The target is a DUF2147 domain-containing protein from a Chitinophagales bacterium.

Target sequence: MRRLLVIVFLTFYLMAAKAQTYSDAVTGVWISGEGDGKIEVYKTGNKYFGKITWLKEPDDPDTGKPKLDDENPNDDLQNKPVLGLVVLKNFVFADGFWQEGSIYDPANGRTYDCEMWLDGNNYLKIRGYWGFVYRTETWTRSR

Starting minibinder sequence: QFFLFDFEMYEEFVSEIGELAQKPKDPDMFEEFKKAFEKLLEKYGAEVDYEGFMKYYKEVLKEQ

Folding the sequences together gives this model.
């Protein structure tokens, strides 16, 4: 009975340790679906976030200055650069994928409920929702 | 414009489907609604949570 309990306990510990390691597999730098930007996914506490670290076209063609988050519904944030903006927020890893998070699109100032999962180490599936409608994109690992 | 998550046509989809979904006439109009909805889904490469859609559609019919 003691030997069985130790085996069950050790098996449960090893499965928990493996699950924690896999939860960090989403971290890294990802190329957006259109290749227009790179997003660095990182963990803070028990949650995952993503910030824009590179833009194919970093400057506004009309002004010649860096693109701003000027569609943001909060007027106080509209003068912040798009480069460095945190656009993936508050994902939690559960049931084998990253869920309960959101994605913000600076092009239109909209935030969508969002889920993410990996298809191998190099492909990140990003699913955004508006009510019962959803769309899935594939981002490719850069690092 | 930069689009981080390719939803740039989403506003047209929201407007077209939102108005259709708010004003269904009766069950006999369901096929026209479904047809218009499927066309917009195909145009924008969008998919539907079937359970969520059926729940919403039943609530709209109930309001009639």

All structures and effects on binding described here are computed predictions, not measurements.

Q: The starting binder has no reliable pose, and so no contacts to assign. What does F2N/L4F/D49S do?

A: Predicted affinity rises, and this variant becomes the parent. Phe4 settles against the target's Ile39, Val87, Ile103, Tyr104 and Trp139, with a backbone hydrogen bond to Asp105. Ser49 pairs backbones with target Phe132, while Asn2 only grazes the surface. Filling a hydrophobic patch with a ring plausibly helps, though the substitutions are not tested separately.

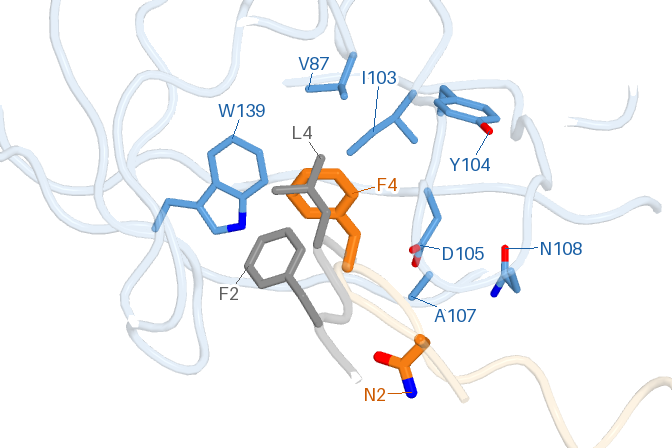
L4F and F2N near target Val87, Ile103, Asp105 and Trp139, with old side chains gray, new ones orange and target residues blue. The close-ups each come from a single predicted structure, whose polar contacts are dashed; some don't hold up in repeat predictions, and the text doesn't count them.

Q: Binder Phe4 occupies that patch, and Tyr10 lies on target Trp130, Phe132 and Val133. How does F4Y/Y10I fare?

A: It is a poorer predicted binder, with no dependable pose. A hydroxyl may be unwelcome in the greasy patch, or isoleucine may not replace Tyr10's broad ring.

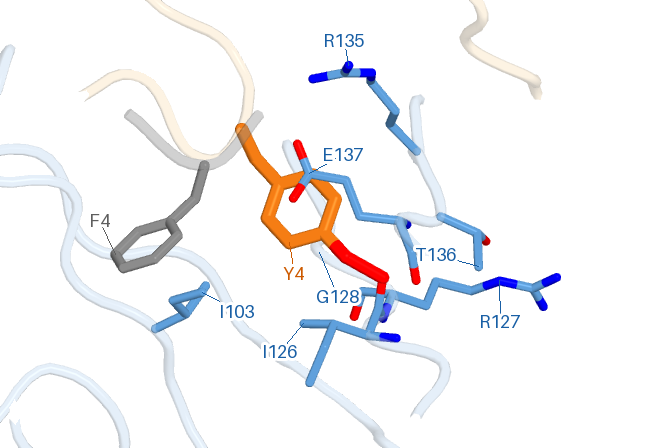
F4Y with target Ile103, Ile126, Arg135 and Glu137.

Q: What about F4Y/A46G/E47N/Y56Q? Besides Phe4, this changes Ala46, which brushes target residues 133–135, Glu47, hydrogen-bonded to target Tyr134, and Tyr56, resting on target Phe132.

A: Predicted affinity falls sharply, and no clear pose emerges. Tyrosine at position 4 is again a suspect, as is losing the ring at 56.

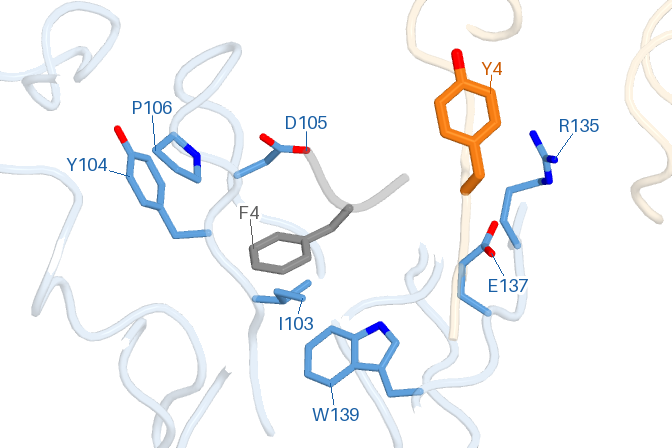
F4Y with target Ile103, Tyr104, Asp105 and Trp139.

Q: In the binder's first helix, Met9 skims target Val133 and Arg135, and Phe13 contacts Phe132. What follows from M9F/F13L?

A: The modelled interface improves, and both substitutions are kept. Phe9 packs against Val133, and Leu13 maintains the Phe132 contact. Binder Phe33 replaces Phe37 against Phe132, while Tyr10 reaches target Gly131, suggesting a snugger fit around this target loop.

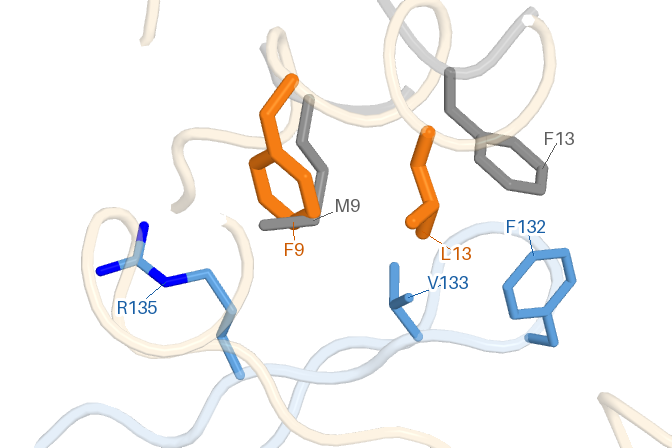
M9F and F13L with target Phe132, Val133 and Arg135.

Q: Binder Tyr10 now spans target residues 130–133, while Glu31, in the second helix, makes no lasting contact. What happens with Y10L/E31P?

A: The variant is predicted to bind far more weakly and has no settled pose. Proline may disrupt the helix, and leucine offers less surface than tyrosine.

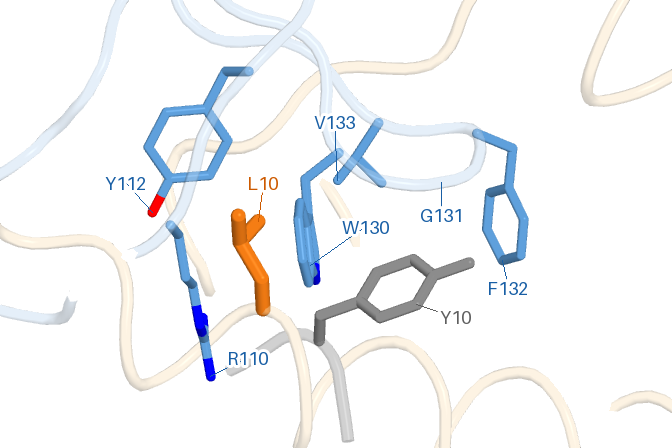
Y10L with target Trp130, Gly131, Phe132 and Val133.

Q: Next is Q1G/G45A/E47M/S49I. Binder Gln1 hydrogen-bonds through its backbone to target Asn108, Gly45 grazes Arg135, and Glu47 and Ser49 pair backbones with Tyr134 and Phe132. What is the effect?

A: The modelled interface deteriorates badly, leaving no trustworthy pose. Extra bulk at 45 or 49 might distort the binder loop that makes these backbone bonds.

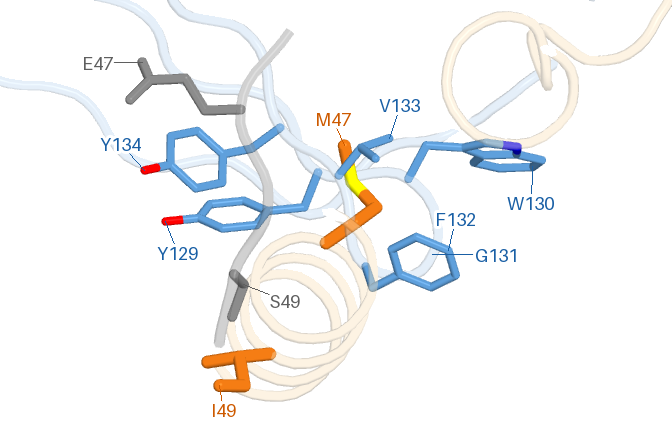
E47M and S49I with target Phe132, Val133 and Tyr134.

Q: Binder Phe3 lies against target Asp36 and Leu55, Val48 lightly touches residues 132–134, and Ser49 bonds to Phe132. How does F3K/V48I/S49D do?

A: It is expected to reduce affinity greatly, and the pose becomes uncertain. Both this variant and the unplaced starting design have Asp49, so a charge there may be unsuitable, though losing Phe3's ring could also matter.

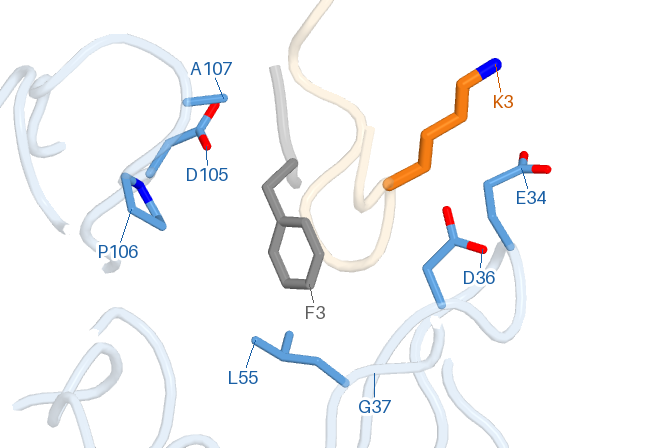
F3K with target Asp36, Leu55 and Asp105.

Q: F4W/Y10P/A46R/E47D changes the binder's packing residues Phe4 and Tyr10, plus Ala46 and Glu47 beside target Tyr134. Where does that lead?

A: To a much poorer predicted binder, without a credible pose. Tryptophan may be too large for the Phe4 site, and proline removes a ring while probably straining the first helix.

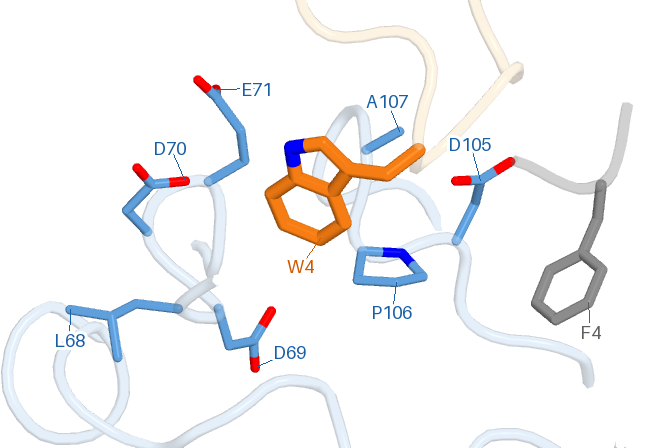
F4W with target Glu71, Asp105 and Pro106.

Q: Binder Gln1 bonds to target Asn108, and Phe7 nestles among Tyr112, Gly128, Tyr129, Trp130 and residues 133–135. What does Q1M/F7Y do?

A: Predicted affinity falls. The binder shifts, with Met1 on target Asp36, Gly37, Ile39 and Ile52, and Tyr7 making no persistent contact. Phe7's site may have no room for a hydroxyl, or methionine may draw the terminus elsewhere.

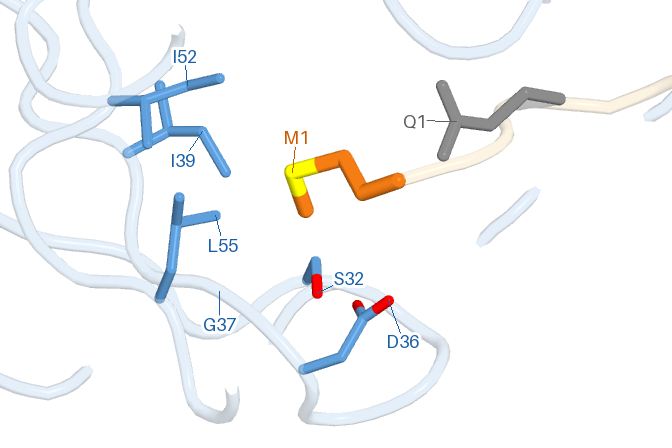
Q1M with target Asp36, Gly37, Ile39 and Ile52.

Q: And F4K/E47Q, which alters the binder's ring near target Ile103 and its glutamate on Tyr134?

A: Predicted affinity drops steeply, and the binder cannot be placed reliably. The likelier cause is putting charged lysine into a hydrophobic patch.

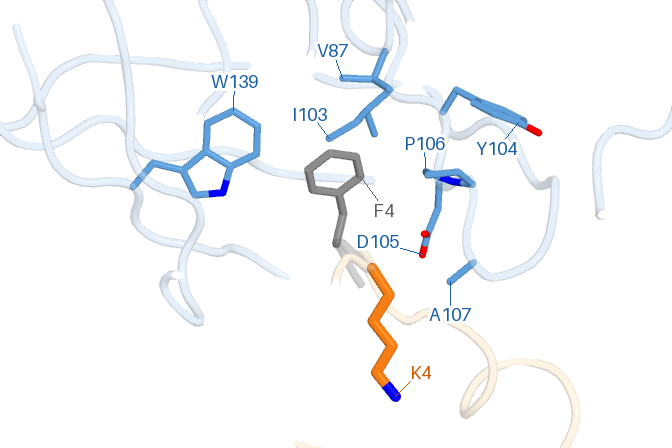
F4K with target Val87, Ile103, Tyr104 and Trp139.

Q: Binder Phe7 and Tyr10 both touch target Trp130, Tyr44 makes a backbone bond to Arg135, and Glu47 bonds to Tyr134. What comes of F7Y/Y10R/Y44I/E47N?

A: The modelled interface deteriorates severely, with no convincing pose. Making both residues on Trp130 more polar probably weakens packing, but the other substitutions may contribute.

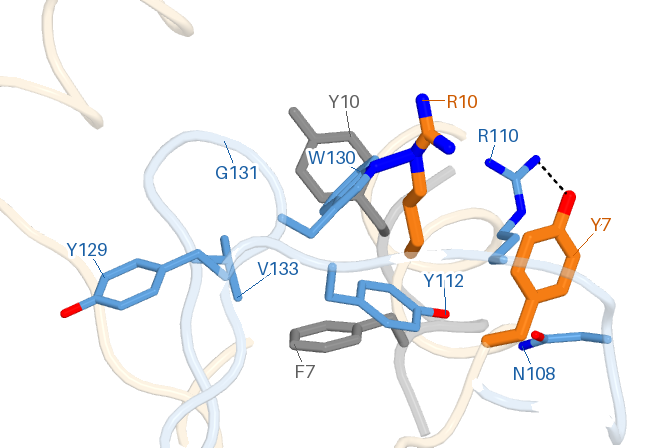
F7Y and Y10R with target Tyr112, Trp130 and Val133.

Q: Binder Phe5 contacts target Ile103, Tyr112, residues 126–128, Arg135 and Glu137. Tyr10 covers residues 130–133, and Gly52 just reaches Phe132. How does F5V/Y10L/G52R fare?

A: It is predicted to bind more weakly, in a shifted pose. Val5 touches Ile103, Glu137 and Trp139, Leu10 slides toward Tyr129 and Tyr134, and Arg52 forms a salt bridge with target Asp113. Shrinking the aromatic side chains may cost more than that bridge supplies.

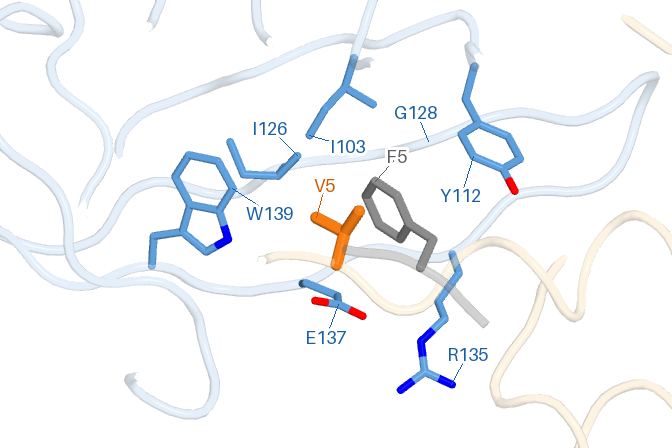
F5V with target Ile103, Tyr112, Glu137 and Trp139.

Q: What about D6N/F7L/Y56Q? Binder Asp6 has a backbone bond to target Arg135, Phe7 sits between Tyr112 and Trp130, and Tyr56 touches Phe132.

A: This is a far poorer predicted binder, with no well-defined pose. Losing rings that meet the target's aromatic residues is a plausible cause.

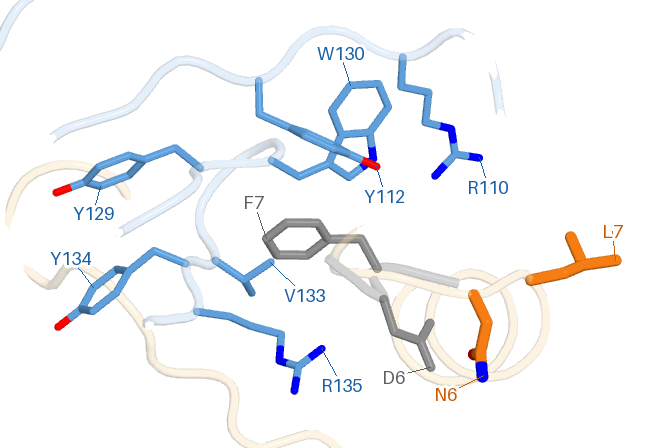
F7L and D6N with target Tyr112, Trp130 and Arg135.

Q: Binder Gly18 has no regular target contact, and Gly52, in the third helix, only brushes Phe132. What does G18E/G52R do?

A: Predicted affinity rises greatly, making this the new parent. Arg52 bridges to target Asp113, packs on Tyr129 and Phe132, and hydrogen-bonds to Gly131's backbone, this time with Phe5 and Tyr10 intact. Binder Gly45 takes over Tyr44's bond to Arg135. Glu18 stays off the interface, so arginine is the likelier contributor, although replacing either glycine could steady a helix.

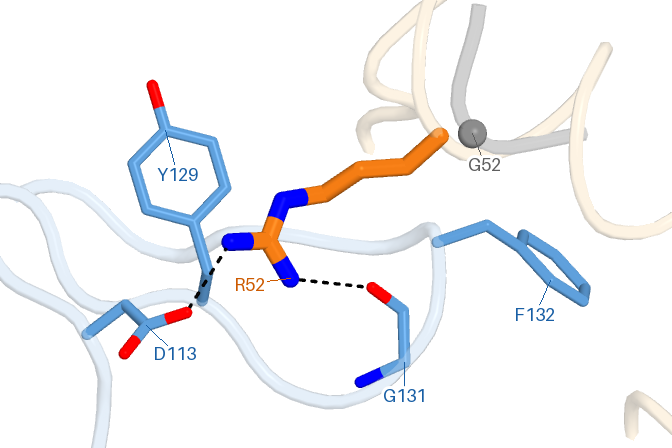
G52R with target Asp113, Tyr129, Gly131 and Phe132.

Q: Binder Asn2 skirts target Asp105, Ala107 and Asn108, Asp6 bonds to Arg135, and Phe7 fills its aromatic site. What happens with N2L/D6S/F7D?

A: The modelled interface deteriorates and the binder moves. Leu2 meets target Asp36 and Pro106, Ser6 grazes Arg110, and Asp7 forms a salt bridge with Arg110. That ion pair apparently cannot replace Phe7's packing.

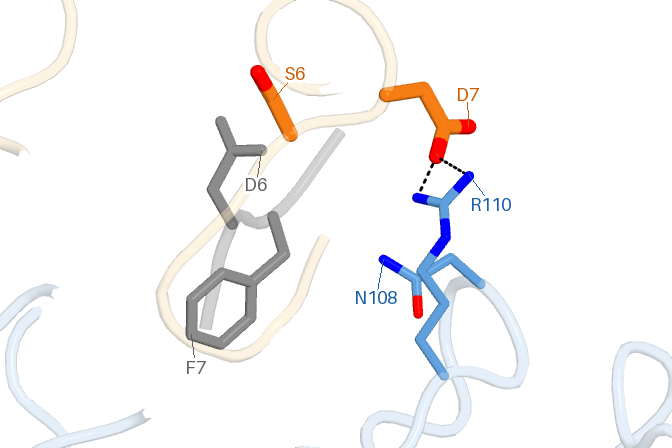
F7D and D6S with target Asn108 and Arg110.

Q: Binder Glu47 lies along target Tyr134 and Tyr56 against Phe132, while Gln22 and Glu63 have no steady contacts. How does Q22K/E47K/Y56F/E63N do?

A: It is expected to enhance affinity, and all four substitutions carry forward. Lys47 keeps the packing and backbone bond, Phe56 stays on Phe132, and the other two remain off the interface. These contacts do not explain the gain, but they suggest position 47 needs no acidic group.

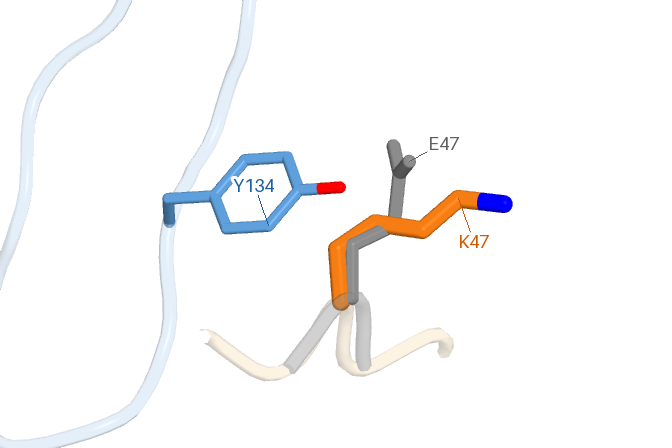
E47K with target Tyr134.

Q: Binder Gln1 now hydrogen-bonds to target Ala107 and Asn108, Asp6 bonds to Arg135, and Val48 packs on Phe132. What does Q1L/D6N/V48M do?

A: The variant is predicted to bind much more weakly. Asn6 and Met48 retain their predecessors' contacts, but Leu1 loses the hydrogen bonds and only grazes the target. Binder Phe7 also loses touch with Gly128 and Tyr129. A loosened N-terminal segment may be responsible.

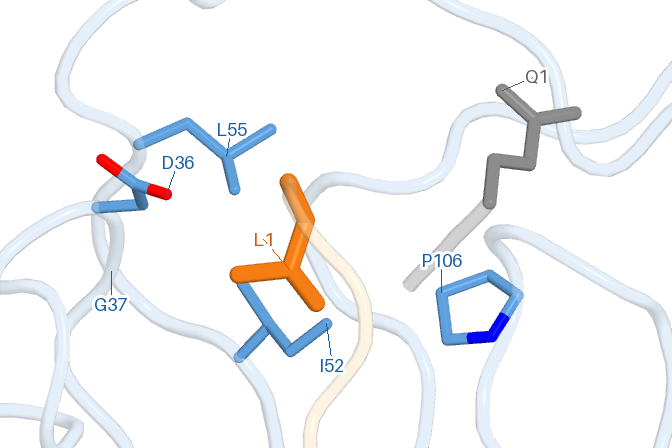
Q1L with target Asp36, Leu55 and Pro106.

The best design overall carries F2N/L4F/M9F/F13L/G18E/Q22K/E47K/D49S/G52R/Y56F/E63N. It has a confidently modelled interface and is a far better predicted binder than the start.

Final sequence: QNFFFDFEFYEELVSEIEELAKKPKDPDMFEEFKKAFEKLLEKYGAKVSYERFMKFYKEVLKNQ

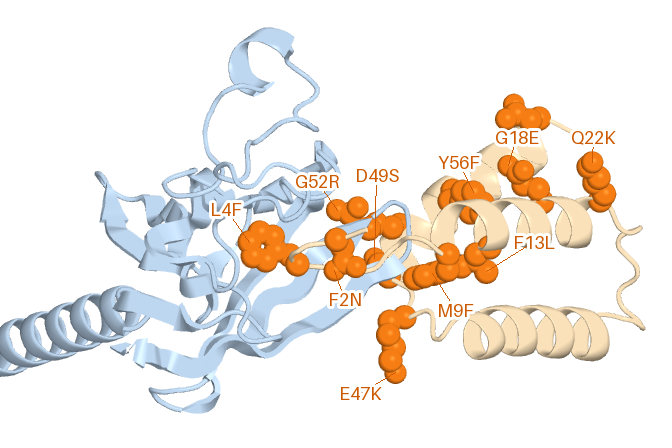
The final complex, with the target pale blue, the binder pale orange and side chains that differ from the start as orange spheres.

Although substitutions always come in groups, the predictions favor a consistent pattern. The binder's N-terminal loop wants phenylalanines: Phe3 by target Leu55, Phe4 on the Val87, Ile103 and Trp139 patch, Phe5 by Ile126, and Phe7 between Tyr112 and Trp130. Polar Gln1 adds hydrogen bonds. Target Phe132 and Val133 favor a largely hydrophobic surround, supplied by binder Phe9, Tyr10, Leu13, Val14, Ile17, Val48, Phe53 and Phe56. Binder Gly45, Lys47 and Ser49 provide backbone bonds to Arg135, Tyr134 and Phe132, and a long, positive side chain at 52 reaches Asp113.

The predictions argue against shrinking or charging the rings at binder positions 3, 4, 5, 7 and 10, and against even tyrosine at 4 or 7. They also discourage proline in the helices, glutamine at 56, and bulk or charge at 49.